Interviewer: What surface of the target does this antibody Fv cover?

Designer: It spans strands, loops and a helical stretch of an Immunity protein 40 domain-containing protein from Moraxellaceae, a surface mixing tyrosines, aliphatic side chains and acidic groups. All structures and binding effects here come from computation, not measurement.

Interviewer: The target sequence is MPIELIQDFFVLCNDEKILILGGDIYEKLQDGQFVATYDNWYYEGYNFSESIEMANIYLNKLNEENLYVSFILNN

The starting antibody is VH: EVQLVQSGAEVKKPGESLKISCKGSGYRLLNSSIGWVRQMPGKGLEWMGIIWLYNSEIRYSPSFQGQVTISADKSITTAYLQWSSLKASDTAMYYCARILMGGLEIKIYWGQGTLVTVSS VL: DIVMTQTPLSSPVTLGQPASISCRSSQSVLNRFGDTYLSWLQQRPGQPPRLLIYKVSNRASGVPDRFSGSGAGTDFTLKISRVEAEDVGVYYCMQTLGGLITFGGGTKVEIK

Backbone model:
Amino acid sequence: MPIELIQDFFVLCNDEKILILGGDIYEKLQDGQFVATYDNWYYEGYNFSESIEMANIYLNKLNEENLYVSFILNN
Amino acid sequence: EVQLVQSGAEVKKPGESLKISCKGSGYRLLNSSIGWVRQMPGKGLEWMGIIWLYNSEIRYSPSFQGQVTISADKSITTAYLQWSSLKASDTAMYYCARILMGGLEIKIYWGQGTLVTVSS
Amino acid sequence: DIVMTQTPLSSPVTLGQPASISCRSSQSVLNRFGDTYLSWLQQRPGQPPRLLIYKVSNRASGVPDRFSGSGAGTDFTLKISRVEAEDVGVYYCMQTLGGLITFGGGTKVEIK
């Protein structure tokens, strides 16, 4: 998922009470290939709102173009 | 709470195959990676490789590429380390580790170790 | 590959005195987002390793404040302000940049 779409995804997670366990960050190269950055975050708690907040805190640290996030969900 | 339980000690002969296991507790292993570490008797730690449980991506240390196979069964939260043909130089302690490499905090949970002895 | 070089190989210390362990990486362990992925492990005799310090200077949960980490660039230091009997063991620096992990050779801390 492109990182600029994460807010719409967070609204869905909140409405569906989806627990976000973490995610991995990828970069899309100019030739269209995806490369792992090996940067990620994780959430060990049990609160779906807290899991969304943690994801948002981490993803707001990232200020590069062409970043994609692969979320790990518990549902 | 998080526990990694490795399979028991092994005594093998050169040329035999072996698959050792690392079983985790809880669904949280899906948001982490499992790494394998070798420690030869009296020596330091050596990184062997890692598997990301979410996507099953595997990355080997160059020294171990082609020497071992790393795999996982997500349905039972278990990672495996496997040799097709053991050598005496494979005699070592093998640790698994659940690694949470977050941009905010890093945590590592270690298995108890599996001693592998390979002798003729 | 990033090579991690530790000194000294052995550090005999008198109880209650400080210990200092150095780690040098062959290249920067700073990631693209500004985090330095340098950690320290402790391995007590007969036990699995334990994470002490992550991202240079952050103590892992349950690690006493006598352990501190510092450094920048390629040079890093683990300090034990007052060595206790339970601190005997081997200490490893570890880098985790880019999904690759390498360990230093280890430093044995022992009571003299």

H: and L: mark the heavy and light chains, and target residues have no prefix. Numbering runs sequentially along each chain, not by an antibody scheme. Each mutant is compared with the reference, the best design so far. What does L:N31Y do?

Designer: L:N31, in CDR-L1, hydrogen-bonds to D39. The mutation is predicted to impair binding. Tyrosine lies against D39 and bonds to the backbone of T37 and D39, but CDR-H3 loses hydrogen bonds to N40 and K61, and L:R32 leaves T37. Fitting the ring may disturb its neighbours.

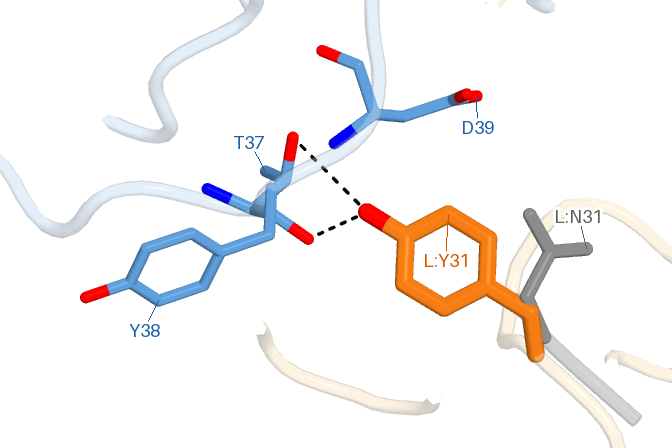
L:N31Y beside T37, Y38 and D39, with the old side chain gray, the new one orange and target residues blue. Throughout, dashed lines are the polar contacts of just the one model drawn; the text counts only contacts that most of the models share.

Interviewer: In CDR-H3, the backbone of H:E105 bonds to Y42. What about H:E105S?

Designer: Predicted binding is about the same, so the reference stays. Serine also bonds to Y42, suggesting that the glutamate's charge is dispensable.

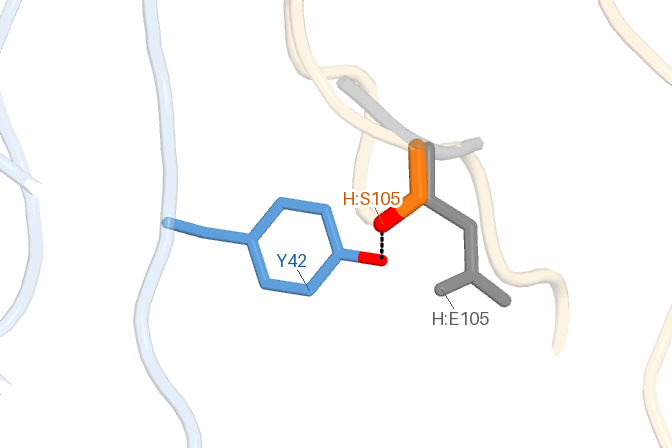
H:E105S beside target residue Y42.

Interviewer: H:R28, in CDR-H1, rests against L21 and Y46 and bonds to the backbone of Y43 and G45. How does H:R28T fare?

Designer: It is about as likely to bind, by the model, and is not kept. Threonine only grazes L21, so the contacts do not explain why so little changes.

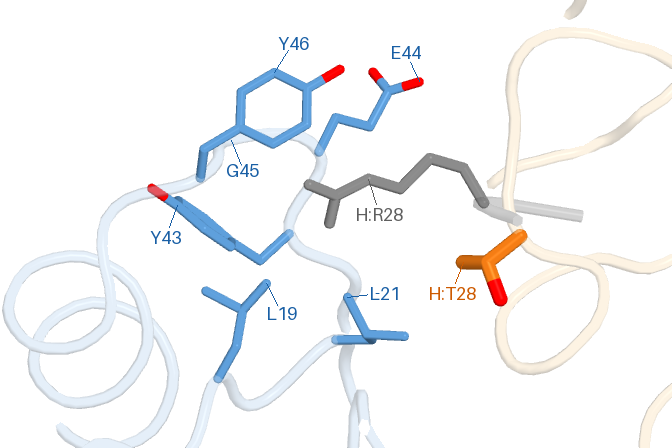
H:R28T with L21, Y43, G45 and Y46.

Interviewer: And L:F33K, where the CDR-L1 phenylalanine sits among D39, L62, E64 and L67?

Designer: This mutant is far less likely to bind, by the model. The prediction cannot place it reliably, so its contacts are unknown. Plausibly, the leucines need a nonpolar partner, and burying a charge against them is costly even with acids nearby.

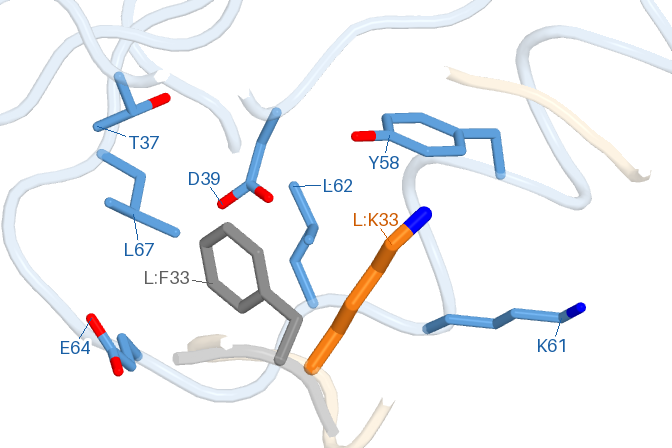
L:F33K with D39, L62, E64 and L67.

Interviewer: H:N31, in CDR-H1, touches L21 and bonds to the backbone of L21 and Y43. What happens with H:N31V?

Designer: Predicted binding hardly moves, and asparagine stays. Valine nestles against L21 and I72, so nonpolar contact may compensate for the lost hydrogen bonds.

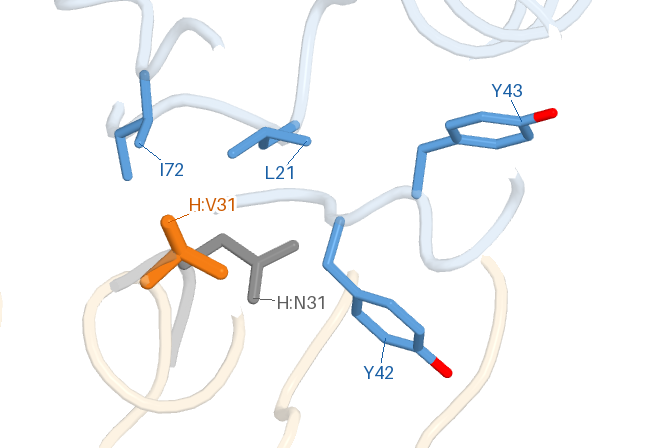
H:N31V near L21, Y43 and I72.

Interviewer: What about H:E57D, in CDR-H2, where the glutamate bonds to Y38?

Designer: The model sees no real change in binding, so the reference stands. The shorter aspartate has no lasting target contact, while H:Y27 gains a hydrogen bond to N74, which might offset the loss.

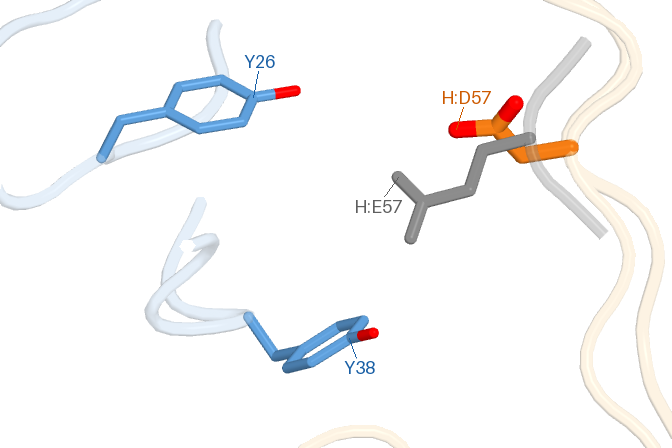
H:E57D near Y26 and Y38.

Interviewer: In the same loop, H:Y54 leans on I72. What does H:Y54H do?

Designer: It is predicted to improve binding and becomes the reference. Histidine keeps the I72 contact and adds a hydrogen bond to D24. A compact polar ring seems to suit this boundary between nonpolar and acidic surface, even though backbone bonds from H:M101 to N40 and from H:G103 to K61 disappear.

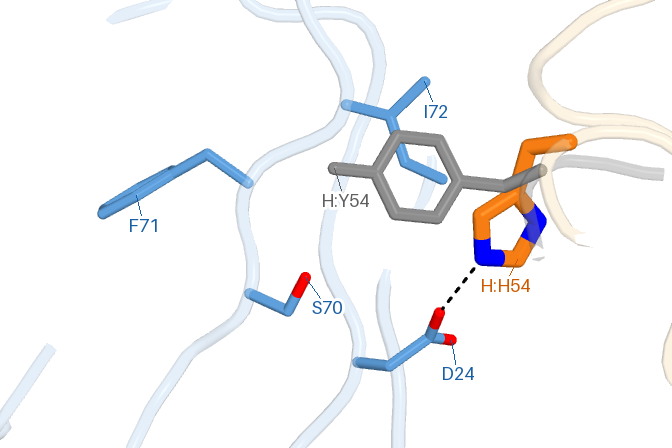
H:Y54H with D24 and I72.

Interviewer: H:L104, in CDR-H3, touches M54 in the starting design but has no consistent partner in this reference. And H:L104F?

Designer: The mutant is more likely to bind, by the model, and is carried forward. Phenylalanine settles against I57, probably because its larger ring reaches nonpolar helical surface that leucine misses.

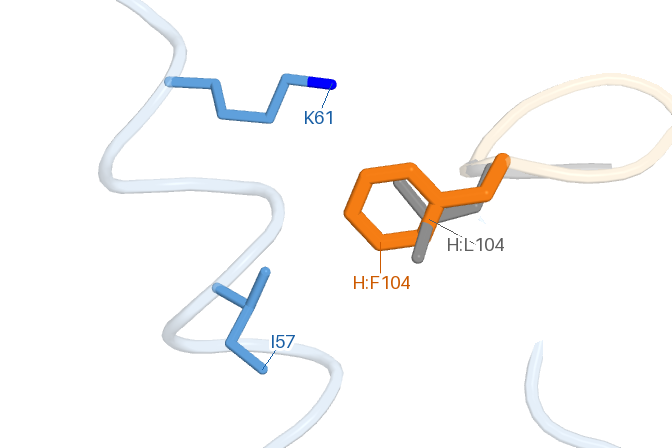
H:L104F beside I57 and K61.

Interviewer: In CDR-L1, L:R32 forms salt bridges with E27 and E64 and touches T37, while L:Y37 brushes D39. How does L:R32L/L:Y37F do?

Designer: The pair is predicted to impair binding. L:L32 contacts T37, D39 and L67, with a backbone bond to D39, and L:F37 holds no contact. CDR-H3 gains backbone bonds to Y58 but loses the one between H:G103 and N40, and L:N31 loses its bond to D39. The missing salt bridges are a plausible cause, though neither mutation is tested alone.

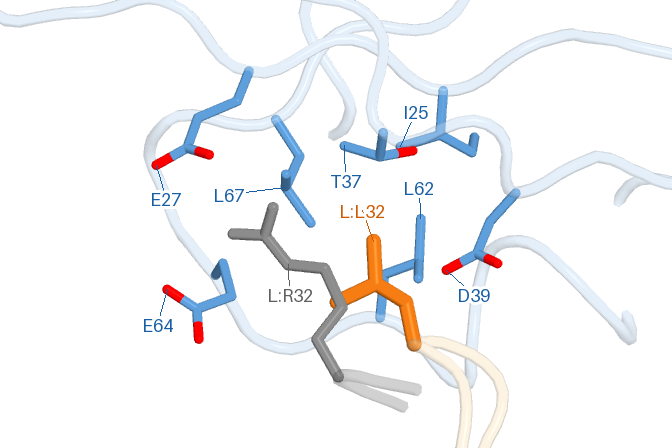
L:R32L with E27, T37, D39, E64 and L67.

Interviewer: H:R59, in CDR-H2, lies against Y38, and L:G98, in CDR-L3, skims T37 and Y38. What comes of H:R59G/L:G98E?

Designer: By the model, it is less likely to bind. L:E98 meets Y38, but H:G59 does not, H:E57 loses its bond to Y38, and L:D35 comes close to the similarly charged D39. Disrupting the arrangement around Y38 may be the cost, but the two mutations' effects cannot be separated.

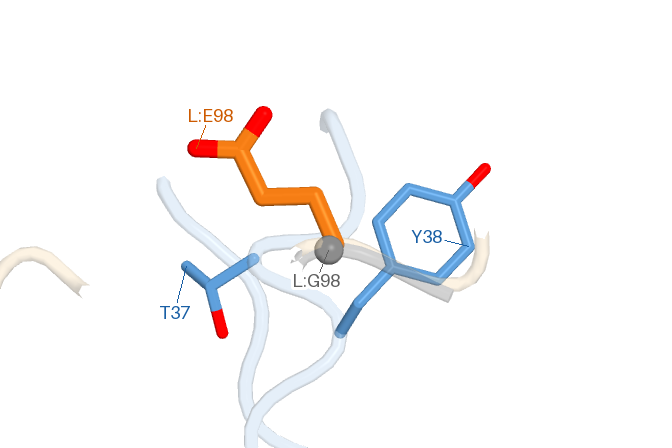
L:G98E beside T37 and Y38.

Interviewer: H:M101, in CDR-H3, makes only glancing contact with N40 and Y42. What about H:M101N?

Designer: Predicted binding stays level, and the reference is unchanged. The asparagine's backbone bonds to N40, while L:R32 slips off T37 and L:F33 off E64. Gain and loss may cancel.

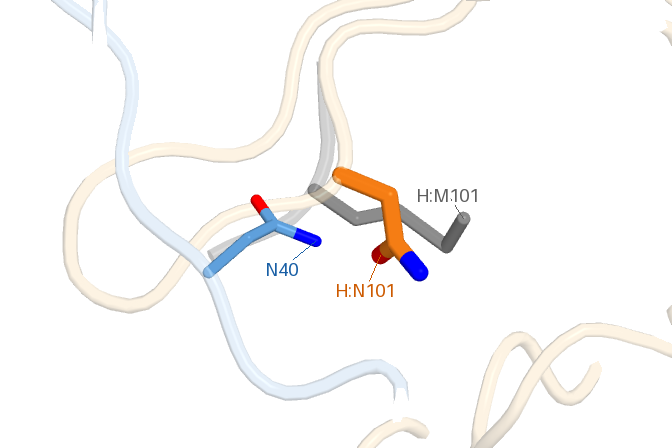
H:M101N beside target residue N40.

Interviewer: And H:M101N/L:T96S, which adds a mutation at a CDR-L3 threonine with no regular target contact?

Designer: Together they are predicted to improve binding, and both enter the reference. The contact changes match those of H:M101N alone, and L:S96 does not engage the target, so contacts leave the gain unexplained. Serine may act indirectly, perhaps through loop shape, and whether it needs H:N101 is unknown.

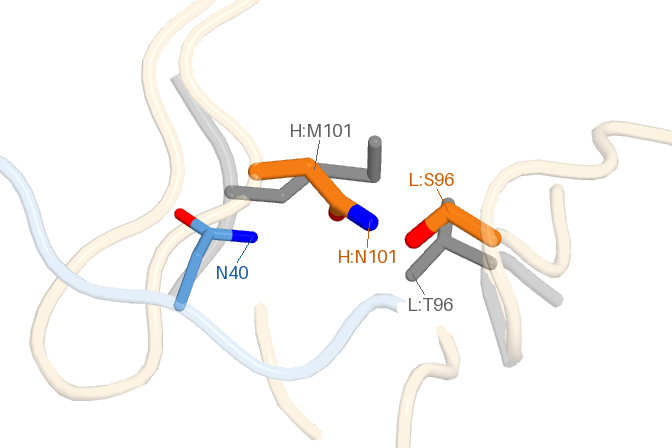
H:M101N/L:T96S, with target residue N40.

Interviewer: L:N31 still bonds to D39. What does L:N31S do?

Designer: It leaves modelled binding much as it is and is not adopted. Serine only brushes D39, but L:R32 regains T37, and L:F33 reaches I25 and E64. Unlike tyrosine, a small residue may let its neighbours compensate.

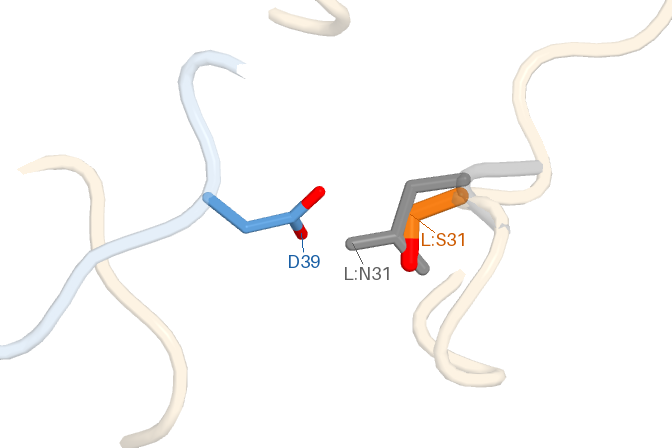
L:N31S beside target residue D39.

Interviewer: H:Y109, in CDR-H3, now just grazes E44. How about H:Y109R?

Designer: Binding is about equally likely, by the model, so tyrosine remains. Arginine forms no stable contact, despite the nearby acid. Elsewhere, L:R32 gains a salt bridge with D39, and L:F33 trades L67 for Y58 and K61. The position appears peripheral.

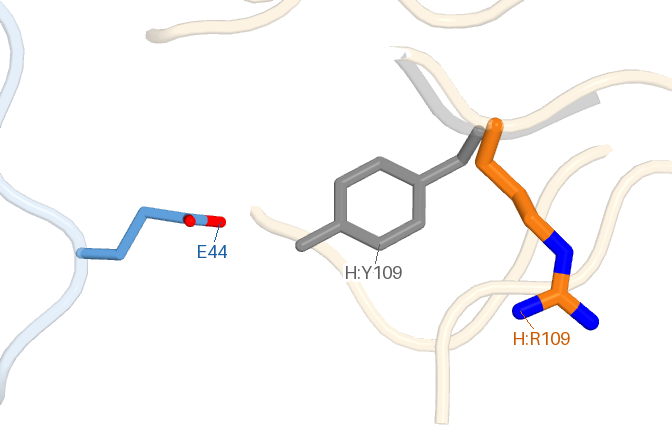
H:Y109R near target residue E44.

Interviewer: What of L:G99I, at a CDR-L3 glycine that lightly touches Y38?

Designer: That mutation is predicted to impair binding. Isoleucine presses against Y38, but H:E57 and H:R59 no longer lie against that ring. It seems to displace CDR-H2, at a cost that regained CDR-L1 contacts with T37 and E64 do not cover.

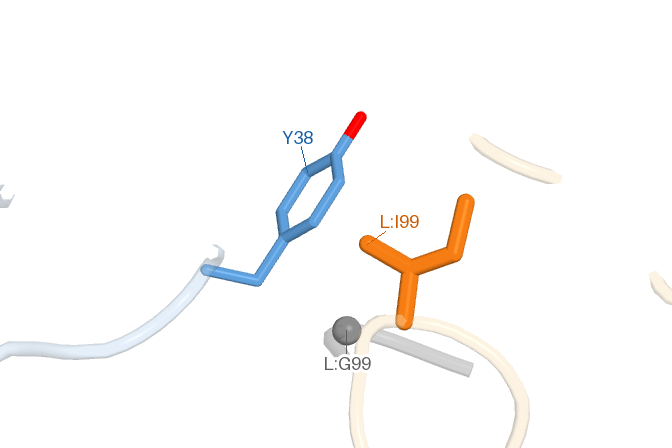
L:G99I beside target residue Y38.

Interviewer: H:N55, in CDR-H2, skims Y26, and L:F33 contacts D39, L62 and L67. What happens with H:N55S/L:F33I?

Designer: Predicted binding is essentially unchanged, and the reference holds. H:S55 has no persistent partner, L:I33 sits against Y58, K61 and L62, and L:R32 picks up L67 and a salt bridge with D39. Set beside L:F33K, this suggests that nonpolar character matters more than the ring, although isoleucine is not tested alone.

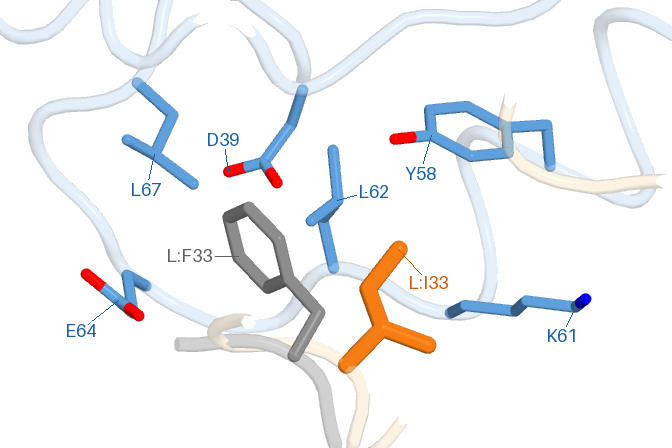
L:F33I with D39, Y58, K61, L62 and L67.

Interviewer: Which design is best overall?

Designer: The one carrying H:Y54H/H:M101N/H:L104F/L:T96S. By the model, it is far more likely to bind than the start, with moderate confidence in its predicted interface. Its sequence is VH: EVQLVQSGAEVKKPGESLKISCKGSGYRLLNSSIGWVRQMPGKGLEWMGIIWLHNSEIRYSPSFQGQVTISADKSITTAYLQWSSLKASDTAMYYCARILNGGFEIKIYWGQGTLVTVSS VL: DIVMTQTPLSSPVTLGQPASISCRSSQSVLNRFGDTYLSWLQQRPGQPPRLLIYKVSNRASGVPDRFSGSGAGTDFTLKISRVEAEDVGVYYCMQSLGGLITFGGGTKVEIK

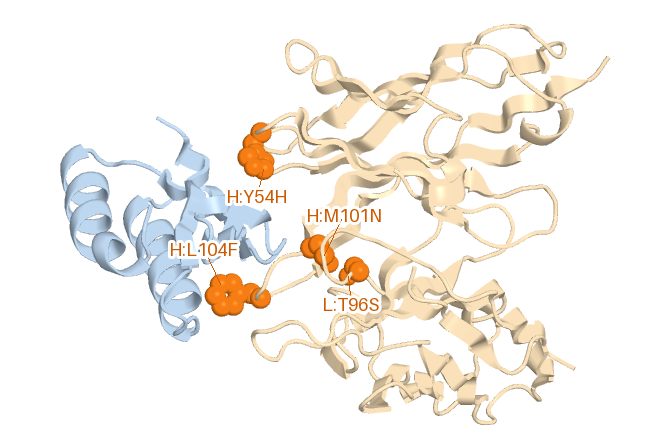
The final complex, with the target pale blue, the binder pale orange and side chains that differ from the start as orange spheres.

Interviewer: So what does this target want from a binder?

Designer: The predictions favor a compact hydrogen-bonding ring at H:54, beside D24 and I72, and a large aromatic at H:104, which in the final complex meets W41, M54, I57 and Y58. They also favor a nonpolar side chain at L:33 against L62, and H:N101 together with L:S96.

Around these, the CDR-H3 backbone bonds to N40 and Y42, and charges pair up: H:R98 and H:K107 with E44, L:R32 with E27 and E64, and L:D35 with K61, though none of those pairings is tested in isolation. H:28, H:31, H:57, H:105 and H:109 tolerate the substitutions tried.

The predictions argue against lysine at L:33, against bulk at L:31 or L:99 and, more tentatively, against removing the arginines at L:32 and H:59. Near Y38 and D39, they favor preserving the existing contacts over crowding in larger side chains.